# Designing a nanobody against an HPt domain

The surface this nanobody covers is built from two helical stretches of an HPt domain-containing protein from Bdellovibrionota, together with the end of the target chain. It offers prolines and leucines to pack against, several glutamates, and backbone groups available for hydrogen bonding.

Target sequence: MLILIFTRSTPISSLKNIPEELLPLIPGYLENRSKELLELRSLVSSNDLEGIKKIGHKLAGNAGSYGLPELGAIGAKLEESVIMDNINSLLNEYESLLKNYQEDISKL

Starting nanobody: QVQLQESGGGLVQAGGSLRLSCAASGSVSSRAIWTWYRQAPGKQREWVATMYSGGNIRYASSVEGRFTLSRDNAKNTVYLQMNSLKPEDTAVYYCNLFQRLTSYWGQGTQVTVSS

Folding the sequences together gives this model.
């Protein structure tokens, strides 16, 4: 009841900042982020903080232009992180965000 | 896994029509996103049309009004009806299925539009 009655035009909030012309590109972007997540997990297992920071920096820089600022925030946090347990938590959040974005874009 | 098979391409005169099909075998999610792309020789792959599972369909401006994307869920198949074809539509057309953060691609079907 509560989530859908008050406003019939409420957008899917996770997608509201995506420029319309970029919607067809989002599936490929998410797929590439999924591959990048696997790379990040490998970098964690090899204790490669510099590799993690580089990917974090790139993610922080590009996610906003696709209208996915929450992924950008993950990138910024990865860029600052030095403790592997904190990084692993961020990667779990990253995975959840990717799955949620895929769910939401699929429903359009 | 999923395999895609495109069909329906061929040679057609300008102003003519073709209907492309993309049939999926394997497990297709109710959340799948279907996309057609095309690629002419020596050019970058170009987005043509996308069908989302919620019912929205988007078209590239170069084909809007001429191409229609539809689906038959019972057959796990999408169709691209291409009307008023122009020589500029000449390309290999590729079907893409996106589900579970993964893309699946068909082999492509050639469309050639002669003047």
């Amino acid at each position: 009841m509560l989530i859908l009655i008050f406003t019939r035009s409420t957008p899917i909030s996770s997608l509201k900042n995506i420029p319309e012309e970029l919607l067809p590109l989002i599936p490929g972007y998410l797929e590439n982020r999924s591959k990048e997540l696997l790379e990040l997990r490998s970098l964690v297992s090899s204790n490669d903080l510099e590799g993690i920071k580089k990917i974090g920096h790139k993610l922080a820089g590009n996610a906003g232009s696709y209208g996915l600022p929450e992924l950008g925030a993950i990138g910024a946090k990865l860029e600052e992180s030095v403790i592997m347990d904190n990084i692993n938590s961020l990667l779990n959040e990253y995975e959840s965000l990717l799955k949620n974005y895929q769910e939401d874009i699929s429903k359009l | 896994q999923v395999q895609l098979q495109e069909s329906g391409g061929g040679l057609v005169q300008a102003g003519g029509s073709l209907r492309l099909s993309c049939a999926a075998s394997g497990s297709v999610s109710s959340r799948a996103i279907w996309t057609w792309y095309r690629q002419a020789p020596g050019k970058q792959r170009e987005w043509v049309a996308t069908m989302y599972s919620g019912g929205n369909i988007r078209y590239a401006s170069s084909v809007e009004g001429r191409f229609t994307l539809s689906r038959d869920n019972a057959k796990n198949t999408v169709y691209l009806q291409m009307n008023s074809l122009k020589p500029e539509d000449t390309a290999v057309y590729y079907c893409n299925l996106f589900q579970r953060l993964t893309s699946y691609w068909g082999q492509g079907t050639q469309v050639t539009v002669s003047s």

All structures and binding outcomes here are computed, and none was measured experimentally. Each round alters the incumbent, the best binder so far, and is judged against it. Target residues are labelled as such; all others belong to the binder.

## Round 1

How does p.Gly54Arg, which gives a CDR2 glycine a long charged side chain, affect the design?

Result: It is predicted to be severely damaging. The Gly54 backbone hydrogen-bonds to the backbones of target Ser106 and Leu108, whereas the variant cannot be placed reliably. This close approach probably depends on glycine's small size or flexibility.

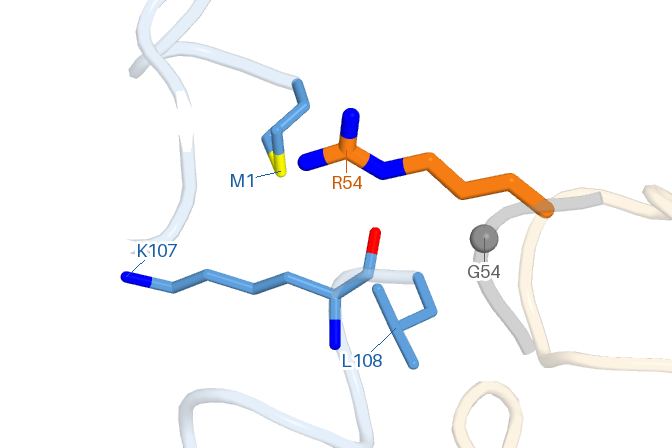
The p.Gly54Arg change near target Met1, Lys107 and Leu108, with the old residue gray, the new side chain orange and target residues blue. These views use one predicted model apiece and draw its polar contacts as dashes; the text goes by what most predictions agree on, which may be fewer bonds.

## Round 2

What follows from p.Phe98Leu, a smaller hydrophobic residue in CDR3?

Result: The variant is predicted to bind far worse. Phe98 lies against target Pro27, Glu31 and Gln102; with leucine, no dependable complex emerges. The broad ring likely spans a patch that leucine cannot cover.

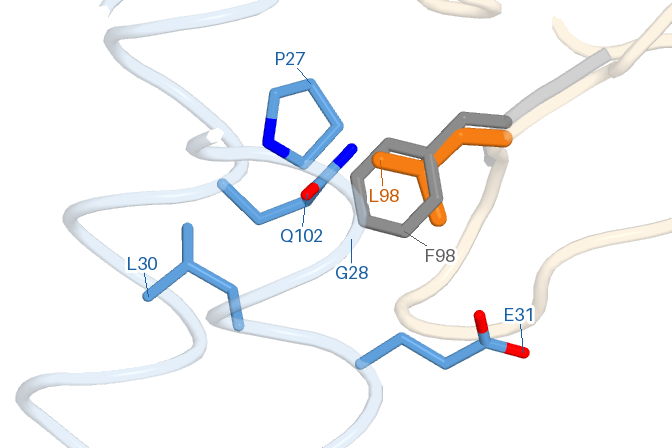
The p.Phe98Leu change beside target Pro27, Leu30, Glu31 and Gln102.

## Round 3

What happens when p.Thr50Glu in CDR2 accompanies p.Ser103Phe in CDR3?

Result: The pair is computed to be highly unfavorable. Thr50 only grazes target Pro24, while Ser103 hydrogen-bonds to target Glu31 through both backbone and side chain. The variant has no convincing binding position. Either the new charge or the swap of a hydroxyl for a bulky ring could be responsible.

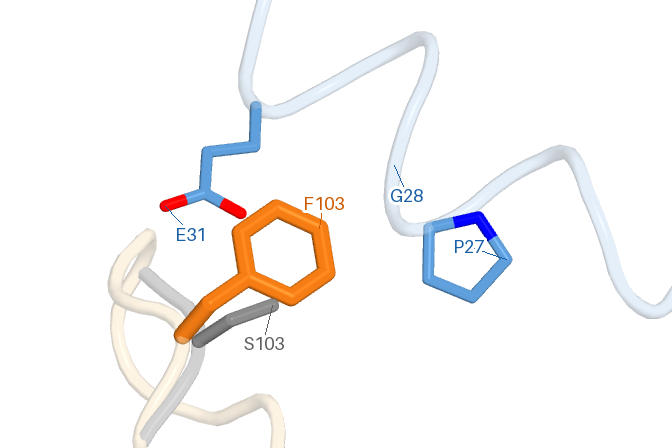
The p.Ser103Phe change, laid onto the earlier design's pose, near target Pro27, Gly28 and Glu31.

## Round 4

How do p.Arg58Lys in CDR2 and p.Arg100Asp in CDR3 fare together?

Result: They are predicted to be advantageous, and both are carried forward. Lys58 keeps arginine's packing and salt bridge with target Glu20, and Asp100 keeps the backbone hydrogen bond to target Gln102. These contacts do not explain the gain, and neither change can be credited alone.

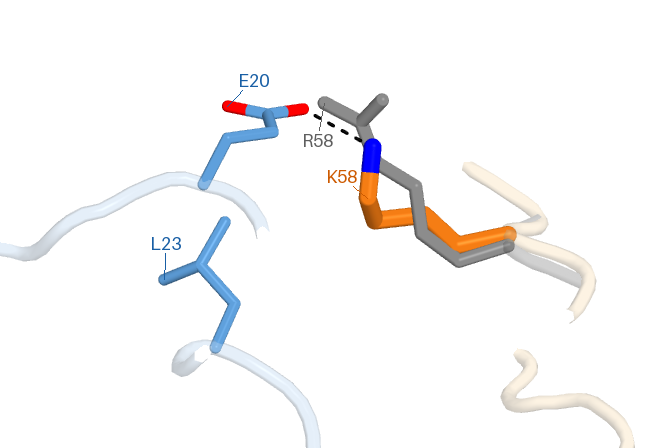
The p.Arg58Lys change beside target Glu20 and Leu23.

## Round 5

What does a charge reversal in CDR1, p.Arg31Asp, do?

Result: It is expected to hurt. Arg31 rests against target Glu103, Ser106 and Lys107, with a salt bridge to the glutamate and a backbone hydrogen bond to the serine. Aspartate hardly reaches this surface, and the glutamate may repel it.

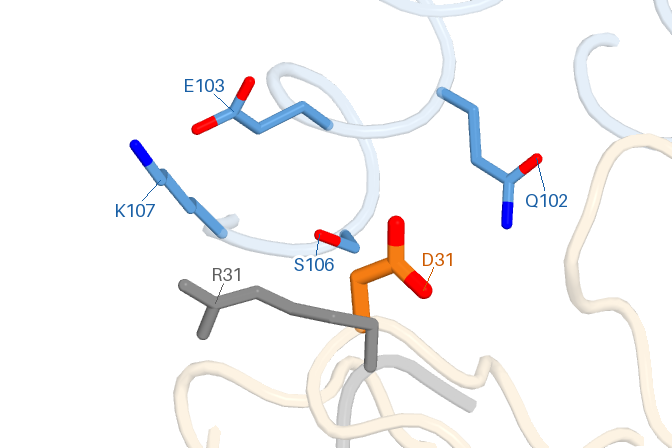
The p.Arg31Asp change near target Gln102, Glu103, Ser106 and Lys107.

## Round 6

Does p.Gln99Glu, exchanging an amide for an acid in CDR3, matter?

Result: The variant is predicted to bind worse. Gln99 brushes target Gln102, but glutamate makes no lasting contact, and Arg31 loses its packing against target Ser106 and Lys107. The charge may act indirectly by shifting the loops.

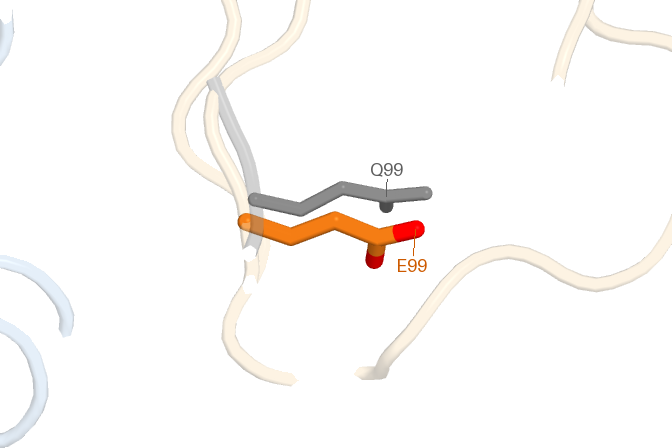
The p.Gln99Glu change, with no target residue close enough to be drawn.

## Round 7

How does an aromatic ring in CDR2, from p.Lys58Tyr, compare with lysine?

Result: It is computed to be unfavorable. Tyr58 lies against target Glu20 and Leu23, and Tyr52 now reaches that leucine too, but the salt bridge to the glutamate disappears. Extra packing apparently does not repay the lost charge pair.

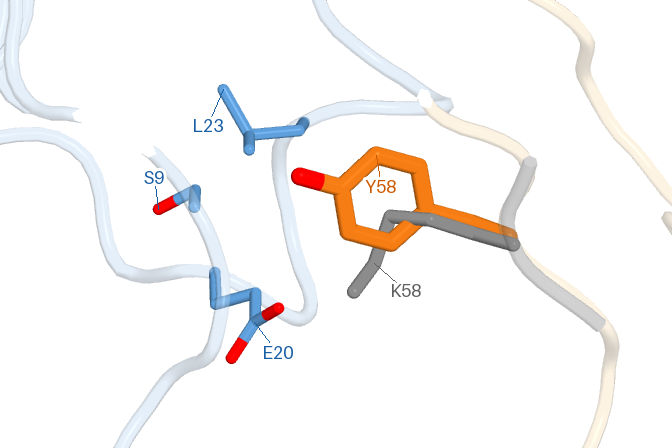
The p.Lys58Tyr change near target Ser9, Glu20 and Leu23.

## Round 8

What is the effect of p.Thr50Asp, a short acid in CDR2?

Result: It is expected to hurt badly. Threonine's faint contact with target Pro24 gives way to a complex too uncertain to interpret. Burying an acid near proline may be costly, which would also fit the glutamate in round 3.

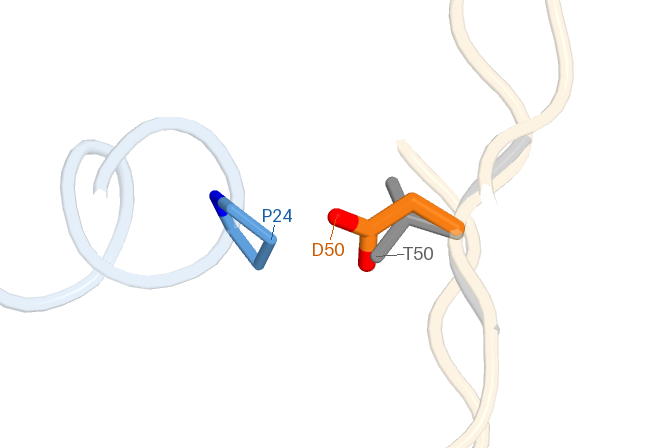
The p.Thr50Asp change, laid onto the earlier design's pose, near target Pro24.

## Round 9

What happens when p.Ser53Gly removes a CDR2 side chain?

Result: The variant is predicted to bind better and becomes the incumbent. The hydroxyl's hydrogen bond to target Ser106 goes, but the bond between their backbones stays, and Gly54 regains a backbone bond to target Leu108. Arg31 loses its packing and salt bridge with target Glu103. Glycine may let the loop settle more comfortably against the end of the target.

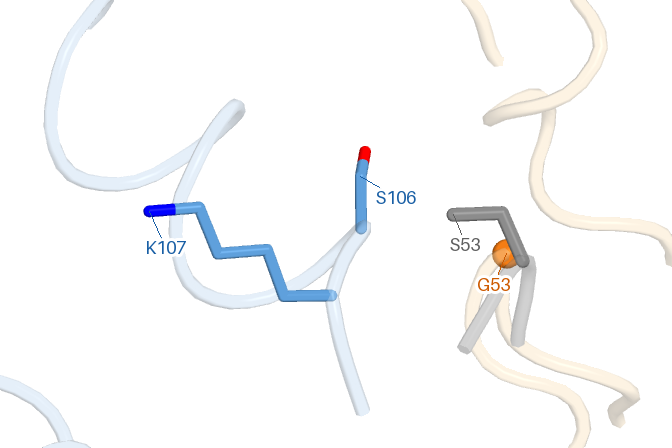
The p.Ser53Gly change beside target Ser106 and Lys107.

## Round 10

How does the design respond to p.Asn56Lys, which adds positive charge to CDR2?

Result: The change is computed to be favorable and is kept. Like asparagine, Lys56 packs against target Leu108 and pairs with its backbone, but it also forms a salt bridge with target Glu20. That bridge plausibly outweighs the loss of Leu101's backbone hydrogen bond to target Gln102.

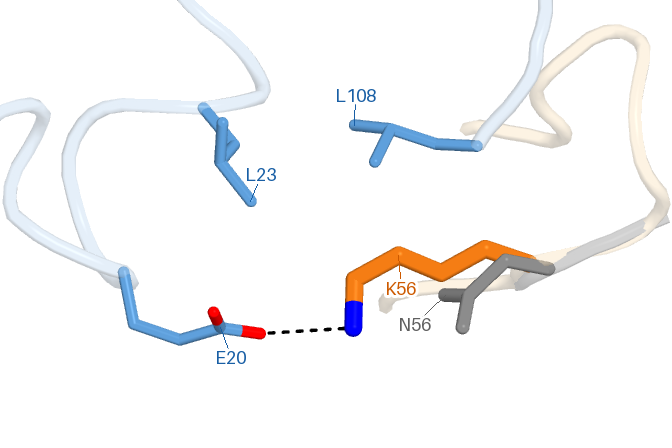
The p.Asn56Lys change near target Glu20, Leu23 and Leu108.

## Round 11

What comes of p.Leu101Asn, a polar replacement of similar size in CDR3?

Result: It is predicted to be damaging. Leu101 nestles among target Leu30, Ser34, Leu98 and Gln102. Asparagine hydrogen-bonds to the backbone of target Leu98 but packs only against the glutamine, suggesting that this site rewards hydrophobic coverage over an added polar bond.

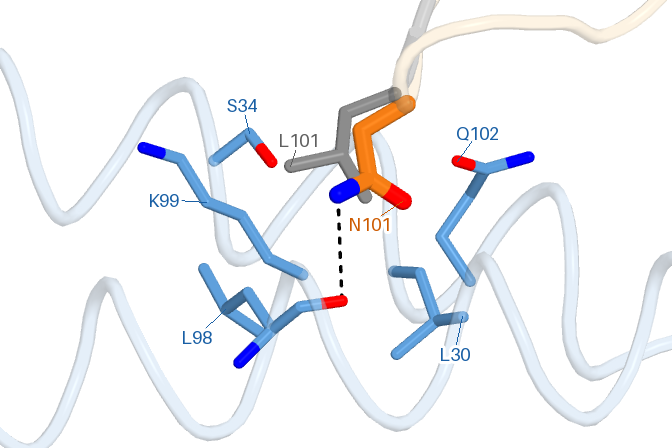
The p.Leu101Asn change among target Leu30, Ser34, Leu98 and Gln102.

## Round 12

How do p.Lys58Phe in CDR2 and p.Phe98Ile in CDR3 perform in combination?

Result: This variant is predicted to bind far worse. Phe58 preserves packing against target Glu20, Leu23 and Pro24 but cannot form the salt bridge. Ile98 holds on to target Pro27 alone, while Ile33 loses target Ile105 and Tyr52 loses target Leu23. Rounds 2 and 7 suggest that both changes contribute, though their shares are unknown.

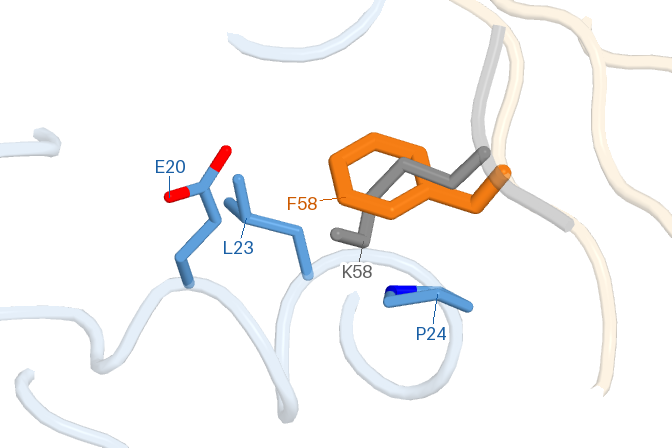
The p.Lys58Phe change beside target Glu20, Leu23 and Pro24.

## Round 13

What does p.Gly53Leu, adding a branched side chain to CDR2, bring about?

Result: It is computed to be strongly unfavorable. Leu53 keeps the backbone bond to target Ser106, but Gly54 loses its own, and Tyr52 no longer packs against target Leu23. Restored links from Arg31 to target Glu103 and from Asp100 to target Gln102 do not compensate. With glycine ahead of both serine and leucine, bulk here probably distorts the loop.

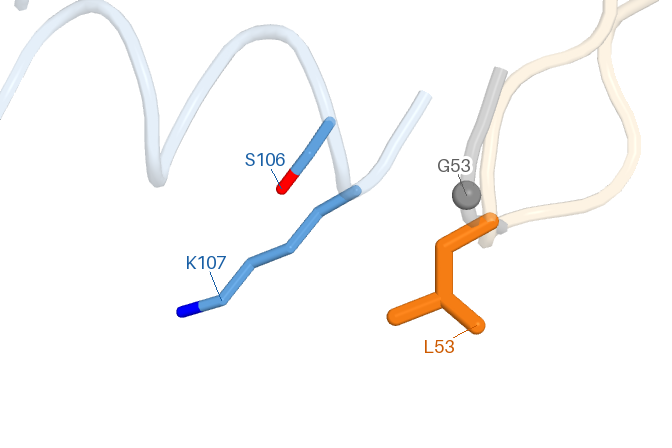
The p.Gly53Leu change beside target Ser106 and Lys107.

## Round 14

How does p.Tyr52Thr fare, keeping a hydroxyl in CDR2 without the ring?

Result: It is expected to hurt greatly. Tyr52 touches target Leu23, Ile105 and Leu108 and hydrogen-bonds to the backbone of the first. Threonine packs and bonds only with target Leu108, and Lys58 loses target Leu23 and Pro24, although Arg31 gains contacts. Tyrosine's reach seems necessary to bridge the two helical stretches.

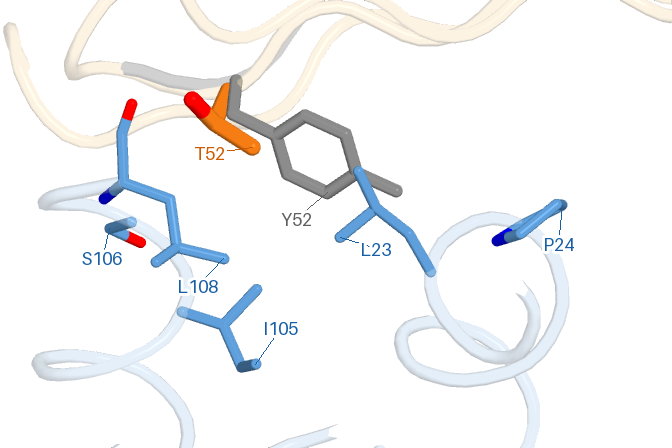
The p.Tyr52Thr change among target Leu23, Pro24, Ile105 and Leu108.

## Round 15

What follows from p.Arg31Lys, exchanging basic residues in CDR1?

Result: It is predicted to be tolerated, with essentially no difference, so the incumbent stays. By now Arg31 only skims target Ser106 and Lys107. Lys31 makes a backbone hydrogen bond to that serine without evident benefit, as might suit a peripheral position.

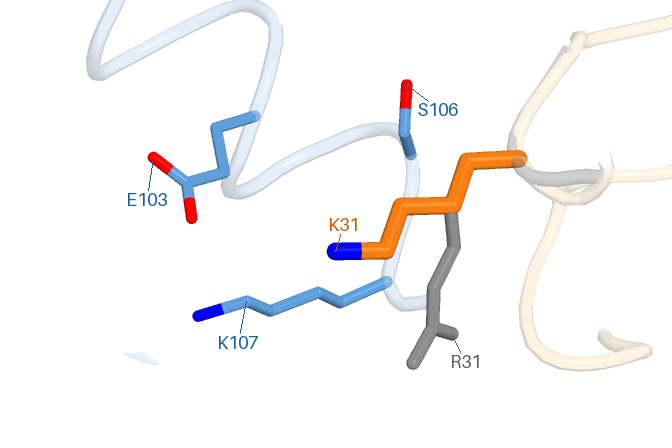
The p.Arg31Lys change near target Glu103, Ser106 and Lys107.

## Round 16

What happens when p.Ser103Asp replaces a CDR3 hydroxyl with an acid?

Result: The change is predicted to be very damaging. Serine's hydrogen bonds to target Glu31 vanish, and aspartate sits against that glutamate, where like charges probably repel. Phe98 shifts from target Glu31 to target Leu30, which Leu101 loses. Backbone bonds gained from Asp100 and Leu101 to target Gln102 do not offset this.

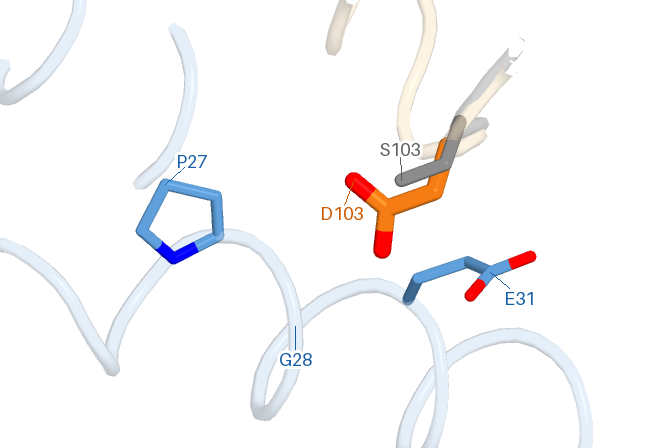
The p.Ser103Asp change near target Pro27, Gly28 and Glu31.

## The final design

The best design is the incumbent from round 10, carrying p.Ser53Gly, p.Asn56Lys, p.Arg58Lys and p.Arg100Asp. It is predicted to bind far better than the start, with a confidently modelled interface.

Final nanobody: QVQLQESGGGLVQAGGSLRLSCAASGSVSSRAIWTWYRQAPGKQREWVATMYGGGKIKYASSVEGRFTLSRDNAKNTVYLQMNSLKPEDTAVYYCNLFQDLTSYWGQGTQVTVSS

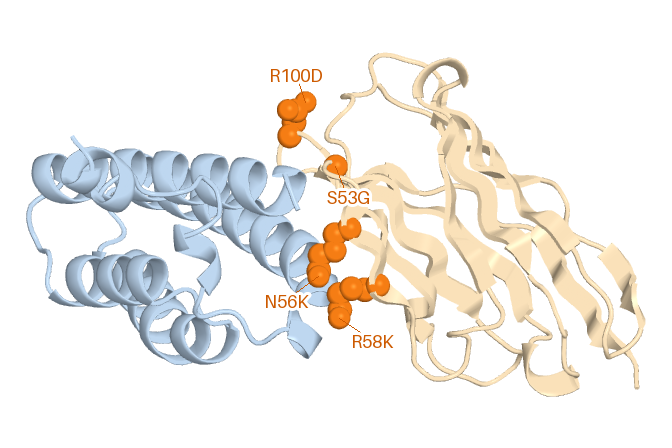
The whole final complex, with the target pale blue, the binder pale orange and side chains that differ from the start as orange spheres.

## What this target wants from a binder

In CDR2, the predictions favor glycines at positions 53 and 54, within a run through residue 56 whose backbone pairs with target Ser106 and Leu108. They favor lysines at 56 and 58 facing target Glu20, and the long aromatic Tyr52 spanning target Leu23 and Ile105. Ile33 and framework Trp47 add packing, though neither was varied.

In CDR3, they favor aromatic Phe98 over target Pro27, hydrophobic Leu101 against target Leu30 and Leu98, and the small hydrogen-bond donor Ser103 beside target Glu31. In CDR1, position 31 accepts arginine or lysine.

The predictions argue against bulk at 53 or 54, smaller residues at 52 or 98, an uncharged ring at 58, a polar residue at 101, and acids at 31, 50, 99 or 103.